# Reading an antibody interface with ClpS

An aspartate on a loop stands out in this largely helical site on ClpS, the ATP-dependent Clp protease adaptor protein from Bacteroidia. The binder is an antibody Fv. Every structure and binding outcome here comes from computation, not measurement.

Target: MTSKETKRKPDSGKQNEACGGYSLILHNDDVHNFDYVIEALVDICDHDYEQAIQCTLITHHKGSCDIRKGKFETLKQMKDALQQRELNSTIDILT

Starting binder: VH: QVQLVQSGAEVKKPGASVKVSCKASGYAFTAYRLNWVRQAPGQGLEWMGWINPVTGNTNYAQKVQGRVTMTADTSTSTAYMDLRSLRSDDTAVYYCARFVTTPTLSGLDVWGQGTTVTVSS VL: DIVMTQTPLSLSVTPGQPASISCKSSQSLLHPYFGRNPYWYLQKPGQPPQLLIYKISNRASGVPDRFSGSGSGTDFTLKISRVEAEDVGIYYCMQALQSPYTFGQGTKVEIK

Computed backbone of the complex, before any changes:
């Protein structure tokens, strides 16, 4: 039995280029102002400012927002970094 | 105590490359972006770019785009700035600085001591 | 790119007298959620820059209350109510509203 590469000619041996099937969810608090949250999303989660603003507004109005998809290890580092900024987040297994 | 400690001075010839290191201590390295700022002799401050240490994502000033690579090693809490194809006008002091955001502080609050890079024939 | 223009570029001040530095941006730094630029830095001779003022008017930790920042939109001011010998150096305003981050040209403050 050969490697997965034999069955997928143009692909390089990776499982896939997809994000790894996890979501990082930011949860609302009533403690921090919007620019604090926006800056955290830009700095940690690689949002551009328009995306960070939108996610901050959604988090405020809906209670939470899916702010990033990716591999668990990357999202865990982001979650820990957000925690250091006193921002609450969780990681969900999903599509 | 929060510190950024940079590698030592470098003397290079035009066309060479330089790699400056910046070791962080006293804070969570992955929580804040690390910026690079340079200052040519007798000149003002020039922002070169930043790196997100979690993702490795970077943003470079257009003037150095294509010649610079910024990297971060989270296992050693060390950032690197590699500037290639050096020219005499790259002679400067190079600083790393973290961009902090806390409830009571924001901005480039901690700077490395600076690394002098001299490019001469 | 947002251009930050400082005036004056040089100040010579008698000890104990006030000083004022203007910083003008080429476009508004106001935003509903992060219109709290610029930042101000002091670079003392032979040292790295140090943060003085963040988000227009907030003093960084350990900065004396003789330093104050103000302004809105495109016009910003750093004031030193009574200049002391330790205030000598080059002052920079900076915007971090958008990439690339940009500094003013610097204002050199000297004691006369």
């Amino acid at each position: 039995m050969t490697s997965k590469e034999t069955k997928r000619k143009p692909d390089s041996g990776k499982q896939n280029e997809a994000c790894g099937g996890y979501s990082l969810i930011l949860h609302n608090d009533d403690v921090h102002n919007f620019d604090y949250v926006i800056e955290a999303l830009v700095d940690i989660c690689d949002h551009d400012y328009e995306q960070a603003i939108q996610c901050t507004l959604i988090t405020h109005h809906k209670g939470s927002c899916d702010i990033r998809k990716g591999k668990f290890e990357t999202l865990k580092q982001m979650k820990d970094a957000l925690q250091q900024r006193e921002l609450n987040s969780t990681i969900d297994i999903l599509t | 105590q929060v510190q950024l400690v940079q590698s030592g001075a470098e003397v290079k010839k035009p066309g060479a490359s330089v790699k400056v290191s910046c070791k962080a201590s006293g804070y969570a390295f992955t929580a804040y972006r690390l910026n690079w700022v340079r200052q040519a002799p007798g000149q003002g401050l020039e922002w070169m770019g930043w790196i997100n240490p979690v993702t490795g994502n970077t943003n470079y000033a257009q003037k150095v785009q294509g010649r610079v690579t910024m990297t971060a090693d989270t296992s050693t809490s060390t950032a690197y700035m590699d500037l290639r194809s050096l020219r005499s006008d790259d002679t400067a002091v190079y600083y790393c600085a973290r961009f902090v955001t806390t409830p009571t502080l924001s901005g480039l609050d901690v700077w490395g001591q600076g690394t002098t890079v001299t490019v001469s024939s | 790119d947002i251009v930050m223009t400082q005036t004056p570029l040089s100040l010579s001040v008698t000890p104990g007298q006030p000083a004022s530095i203007s910083c003008k941006s080429s476009q508004s730094l106001l935003h509903p959620y992060f219109g709290r630029n610029p930042y101000w830095y002091l670079q003392k001779p032979g040292q790295p820059p140090q943060l003085l003022i963040y988000k227009i008017s907030n003093r960084a930790s350990g900065v004396p209350d003789r330093f104050s920042g103000s302004g809105s939109g495109t016009d910003f001011t750093l004031k030193i109510s009574r200049v002391e010998a330790e205030d000598v150096g080059i002052y920079y305003c900076m915007q971090a509203l958008q990439s690339p981050y940009t500094f003013g040209q610097g204002t050199k403050v000297e004691i006369k």

Numbering is sequential along each chain. Binder residues are marked heavy or light, and all others, including that aspartate, Asp46, belong to the target. Each variant is built on and compared with the reference, the best design so far.

## The acidic patch

Heavy Arg33 rests against Val42 and Asp43, hydrogen-bonds to their backbones and forms a salt bridge with Asp46. Could heavy R33H boost predicted binding?

Prediction: No, binding likely stays level. Histidine keeps only the packing and backbone bond at Asp43, suggesting that the salt bridge is dispensable.

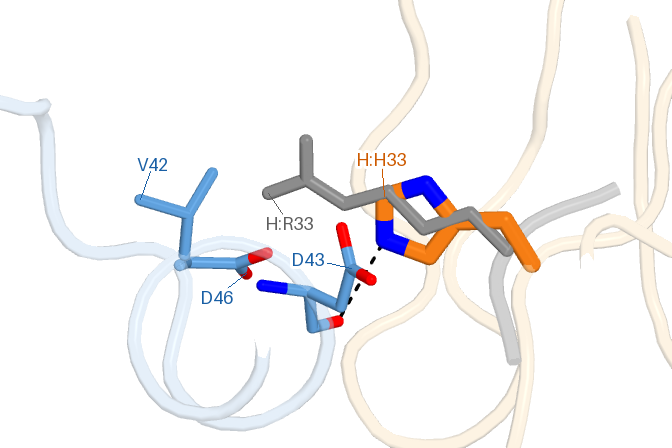
Heavy R33H beside Val42, Asp43 and Asp46, with the old side chain gray, the new one orange and target residues blue. The close-ups each come from a single predicted structure, whose polar contacts are dashed; a bond that most other predictions lack is treated as absent in the text.

Heavy Arg33 lies against Val42, Asp43 and Asp46, while light Arg36 has no stable contact. Does predicted binding rise after heavy R33F/light R36W?

Prediction: No, it falls steeply, and no reliable pose emerges. Phenylalanine cannot replace arginine's hydrogen bonds, which may matter, but either substitution could be responsible.

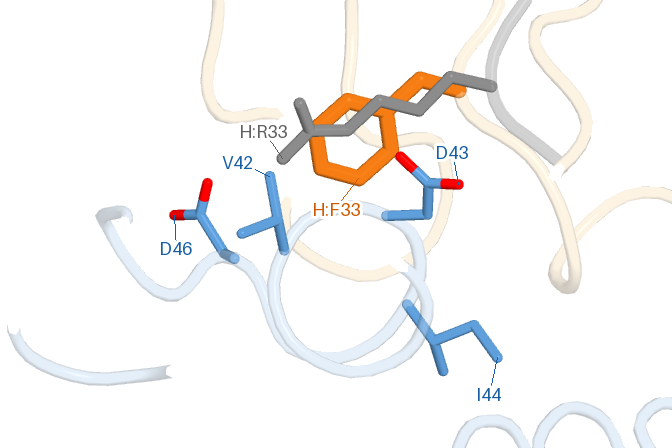
Heavy R33F with Val42, Asp43, Ile44 and Asp46.

## The hydrophobic face and the Asp46 loop

Light His31 grazes Ile53, and light Phe34 packs against Ile38 and Tyr49. How does light H31R/F34L fare against the reference?

Prediction: It fares better and becomes the reference. Leucine keeps both packing partners, while arginine makes no lasting contact. The contacts do not explain the gain.

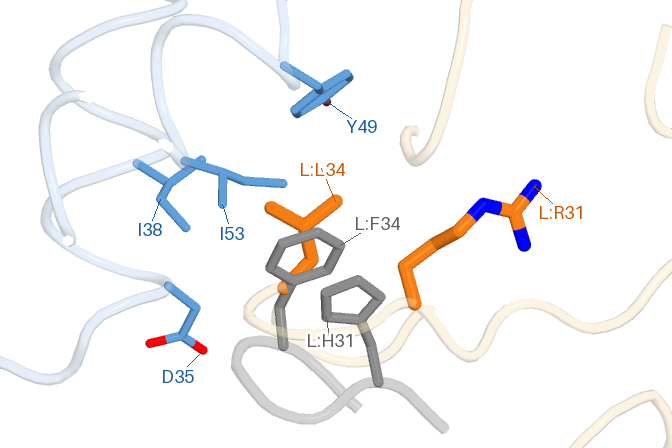
Light H31R/F34L with Asp35, Ile38, Tyr49 and Ile53.

Heavy Thr55 touches and hydrogen-bonds to Asp46. Light Tyr33 covers target Phe34, Ile38, Ile53 and Leu57 and shares a backbone bond with Asp35. Could heavy T55E/light Y33M strengthen predicted binding?

Prediction: No, it likely weakens binding greatly, leaving no dependable pose. Charge repulsion at Asp46 and lost aromatic packing are both plausible causes.

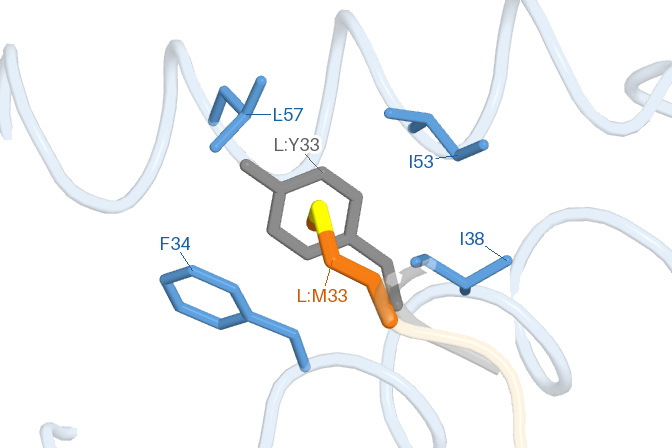
Light Y33M with target Phe34, Ile38, Ile53 and Leu57.

## The helix from Asp35 to Asp43

Heavy Thr101, in CDR-H3, sits against Tyr36 and Glu39. Does predicted binding rise after heavy T101P?

Prediction: No, it falls sharply. Proline contacts Glu39 and Arg85, and heavy Arg33 loses its bond to the Asp43 backbone. Proline's rigid ring and missing amide hydrogen may distort the loop.

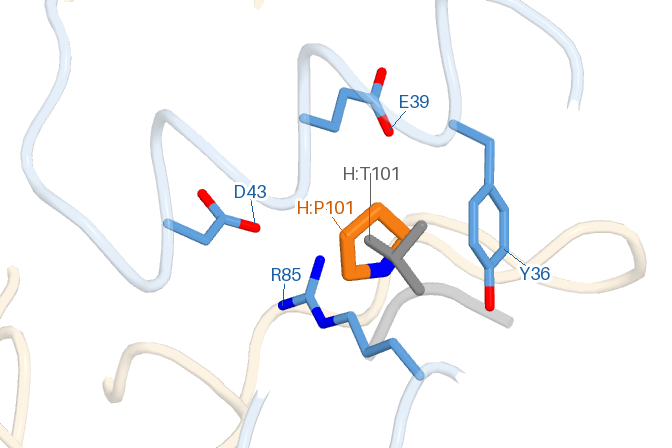
Heavy T101P with Tyr36, Glu39, Asp43 and Arg85.

Heavy Thr102 brushes Tyr36, and the backbone of light Gly35 hydrogen-bonds to Asp35. How does heavy T102W/light G35Y compare with the reference?

Prediction: It fares worse. Tryptophan finds no steady partner, and tyrosine only skims Asp35, without the bond. Heavy Thr101 leaves Tyr36 and light Tyr33 leaves Leu57, so bulk at either position may displace neighbours.

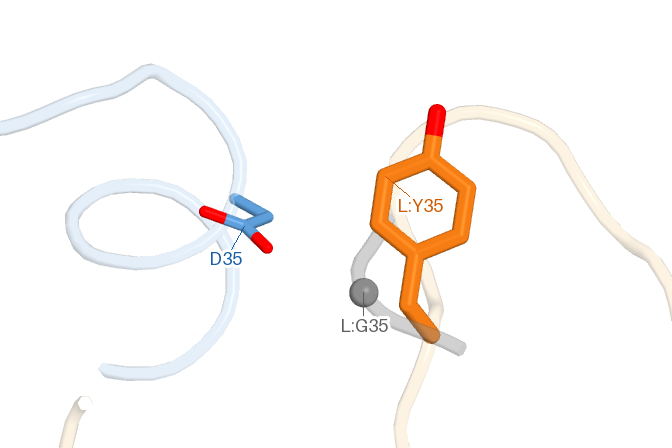
Light G35Y with Asp35.

In this reference, heavy Arg33 bonds to the Val42 and Asp43 backbones and pairs its charge with Asp43, while light Gly35 bonds to Asp35. Could heavy R33K/light G35T boost predicted affinity?

Prediction: No, it likely reduces binding. Lysine keeps the Val42 bond and pairs with Asp46 but loses the Asp43 backbone bond. Threonine loses the Asp35 bond. Both variants replacing light Gly35 do worse, hinting that glycine suits this spot, though neither isolates it.

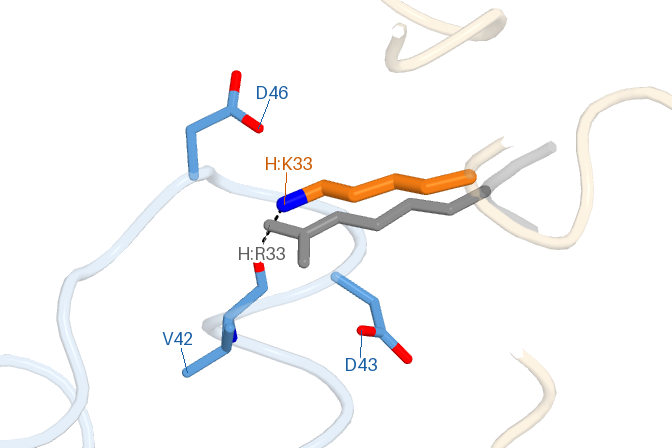
Heavy R33K with Val42, Asp43 and Asp46.

## CDR-H2 at the Asp46 loop

Heavy Thr55 packs against Asp46 and hydrogen-bonds to it. Does predicted binding rise after heavy T55D?

Prediction: No, it falls. The new aspartate forms a salt bridge with Arg68 but sits close to Asp46. Trading a hydrogen-bond donor for a repelling charge probably costs more than the bridge returns.

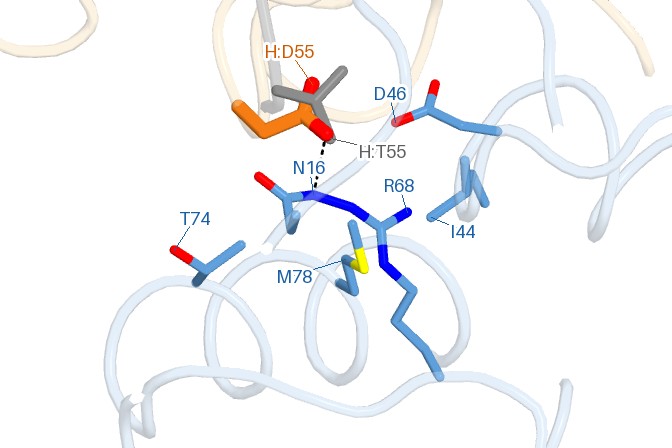
Heavy T55D with nearby residues including Ile44, Asp46 and Arg68.

## Around Tyr36 and Tyr49

Heavy Pro103 leans on Tyr36, and light Leu34 on Ile38 and Tyr49. How does heavy P103W/light L34W fare?

Prediction: It fares about equally and is not kept. Heavy Trp103 adds Val31, His32 and a hydrogen bond to Glu86, while light Trp34 adds Glu39 and Val42. However, light Tyr33 loses Ile53 and Leu57, which may offset those gains.

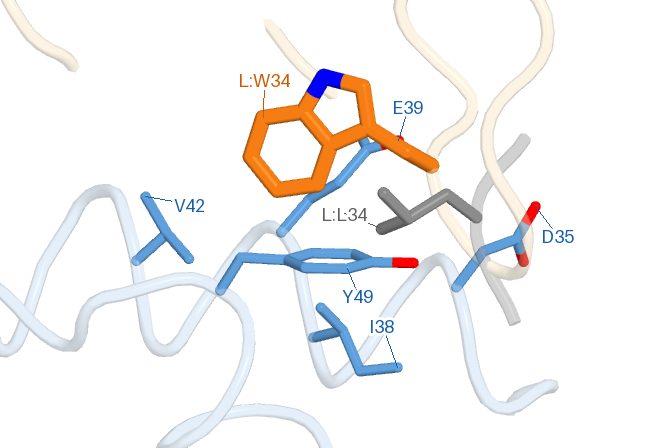
Light L34W with Asp35, Ile38, Glu39, Val42 and Tyr49.

Heavy Thr30 just reaches Gln77 and Ala81, and light Leu34 contacts Ile38 and Tyr49. Could heavy T30V/light L34N improve predicted binding?

Prediction: No, binding likely holds steady. Valine remains peripheral. Asparagine gives up the packing for a backbone hydrogen bond with Tyr49, and light Arg31 settles against that tyrosine, perhaps compensating.

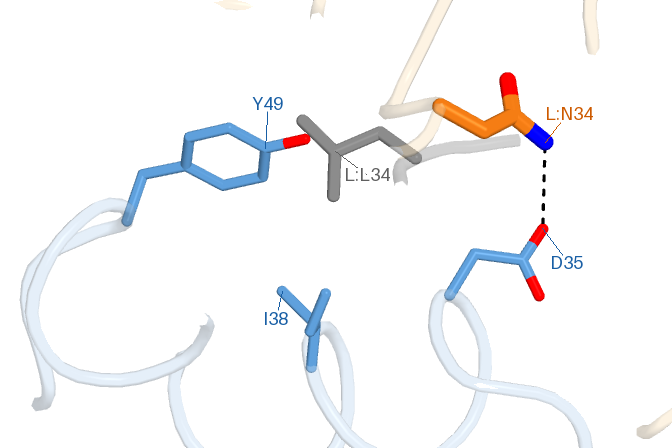
Light L34N with Asp35, Ile38 and Tyr49.

## Nonpolar contacts at Met78 and Ile53

Heavy Val54, in CDR-H2, rests on Gln77 and Met78. Does predicted binding rise after heavy V54I?

Prediction: Yes, it rises, and this variant becomes the reference. Isoleucine touches the same two residues, so its extra carbon probably fills the space against this helix more snugly.

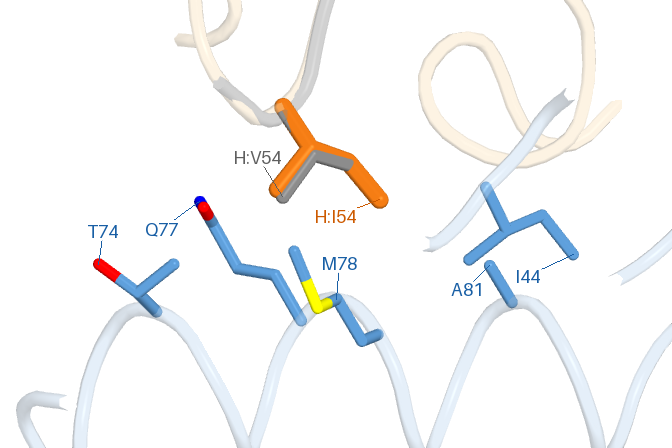
Heavy V54I with Ile44, Thr74, Gln77, Met78 and Ala81.

Heavy Pro103 contacts Tyr36, and light Tyr33 now covers target Phe34, Ile53 and Leu57. How does heavy P103G/light Y33I compare with the reference?

Prediction: It fares about the same and is set aside. Glycine scarcely reaches Tyr36, and isoleucine keeps only Ile53. New hydrogen bonds, from heavy Thr74 to Gln77 and from heavy Thr101 to Asp43 and Arg85, may balance the lost packing.

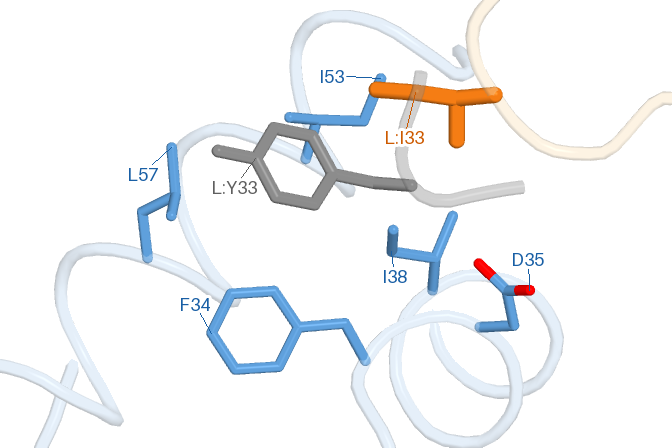
Light Y33I with target Phe34, Asp35, Ile38, Ile53 and Leu57.

## The acidic patch and the periphery

Heavy Arg33 bonds to the Val42 and Asp43 backbones and now pairs with both Asp43 and Asp46. Light Leu97 grazes Tyr49. Could heavy R33D/light L97Y boost predicted binding?

Prediction: No, it likely reduces binding severely. The pose shifts, with the new aspartate pairing with Lys4 but lying near Asp43, and tyrosine making only glancing contacts. Repulsion is a likely cause, although the two substitutions are not separated.

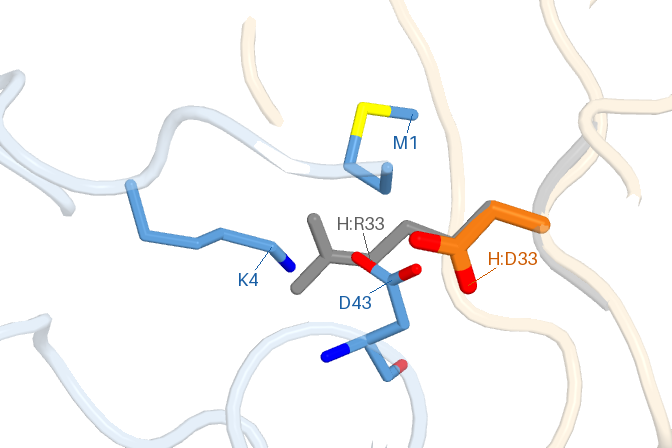
Heavy R33D with Met1, Lys4 and Asp43, the old binder superimposed on the new pose.

Light Leu29, in CDR-L1, has no persistent target contact. Does predicted binding rise after light L29H?

Prediction: No, it stays flat, and leucine is retained. Histidine also lacks a partner, and the contacts gained and lost elsewhere appear to cancel.

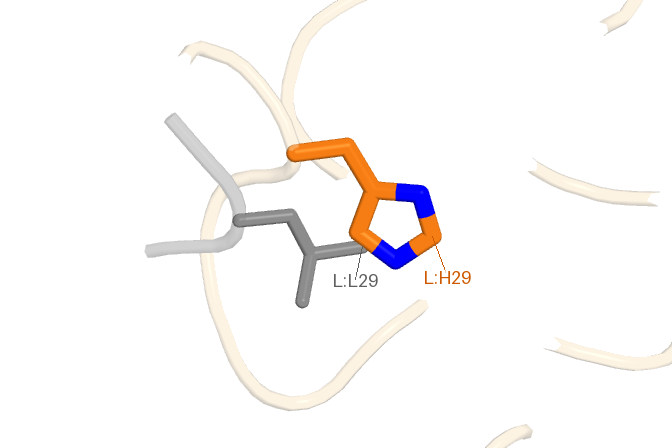
Light L29H, with no target residue near enough to draw.

Neither heavy Gly107, in CDR-H3, nor light Ile56, in CDR-L2, steadily touches the target. How does heavy G107D/light I56V fare?

Prediction: It fares better and becomes the reference. Neither new residue makes a stable contact. Heavy Thr102 takes over Tyr36 from heavy Thr101 and heavy Pro103, and heavy Ala31 shifts its packing from Gln84 to Arg85. An indirect effect on loop shape is possible, but the cause remains unclear.

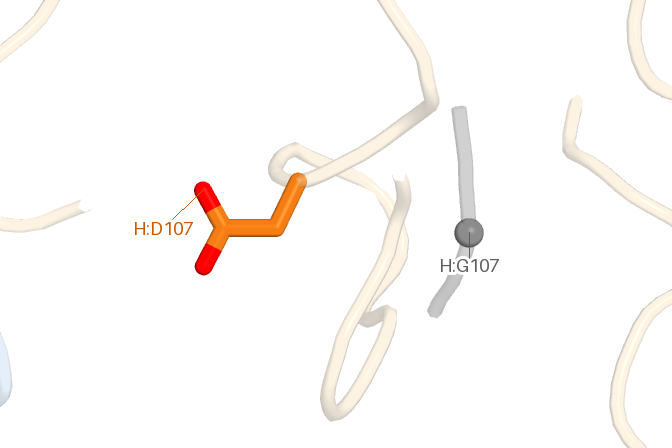
Heavy G107D, with the old binder superimposed on the new pose and no target residue near enough to draw.

## The whole interface

The best design carries heavy V54I/G107D and light H31R/F34L/I56V. It is predicted to bind far better than the starting design, with a confidently modelled interface.

Final binder: VH: QVQLVQSGAEVKKPGASVKVSCKASGYAFTAYRLNWVRQAPGQGLEWMGWINPITGNTNYAQKVQGRVTMTADTSTSTAYMDLRSLRSDDTAVYYCARFVTTPTLSDLDVWGQGTTVTVSS VL: DIVMTQTPLSLSVTPGQPASISCKSSQSLLRPYLGRNPYWYLQKPGQPPQLLIYKVSNRASGVPDRFSGSGSGTDFTLKISRVEAEDVGIYYCMQALQSPYTFGQGTKVEIK

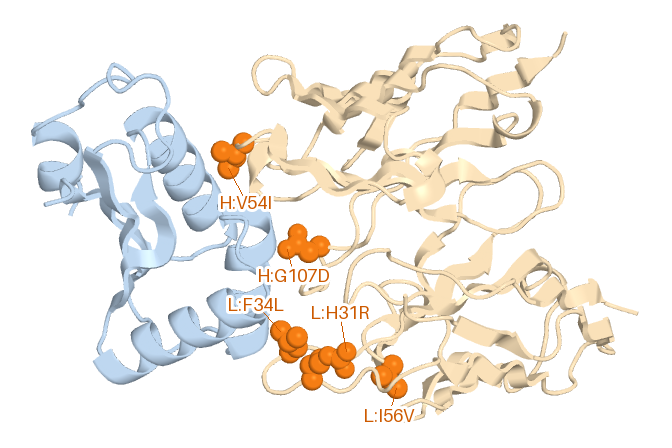
The final complex, with the target pale blue, the binder pale orange and side chains that differ from the start as orange spheres.

At the acidic patch, the predictions favor hydrogen-bond donors: heavy Arg33 at Val42 and Asp43, where histidine also serves, and heavy Asn52 and heavy Thr55 at Asp46, flanked by heavy Asn57. Against Gln77 and Met78 they prefer isoleucine to valine at heavy 54, the only gain traced to a single substitution. Nearby, heavy Ala31 and heavy Tyr32 cover Arg85.

On the hydrophobic face, light Tyr33 and light Leu34 supply the packing, though both positions accept other side chains in some paired variants. Heavy Thr101 and heavy Thr102 hold Glu39 and Tyr36, and light Lys55 offers Asp35 a positive charge.

The predictions disfavor aspartate at heavy 55 and proline at heavy 101. Paired variants also caution against glutamate at heavy 55, aspartate or phenylalanine at heavy 33, and replacing light Gly35. Larger side chains and extra contacts do not by themselves improve predicted binding.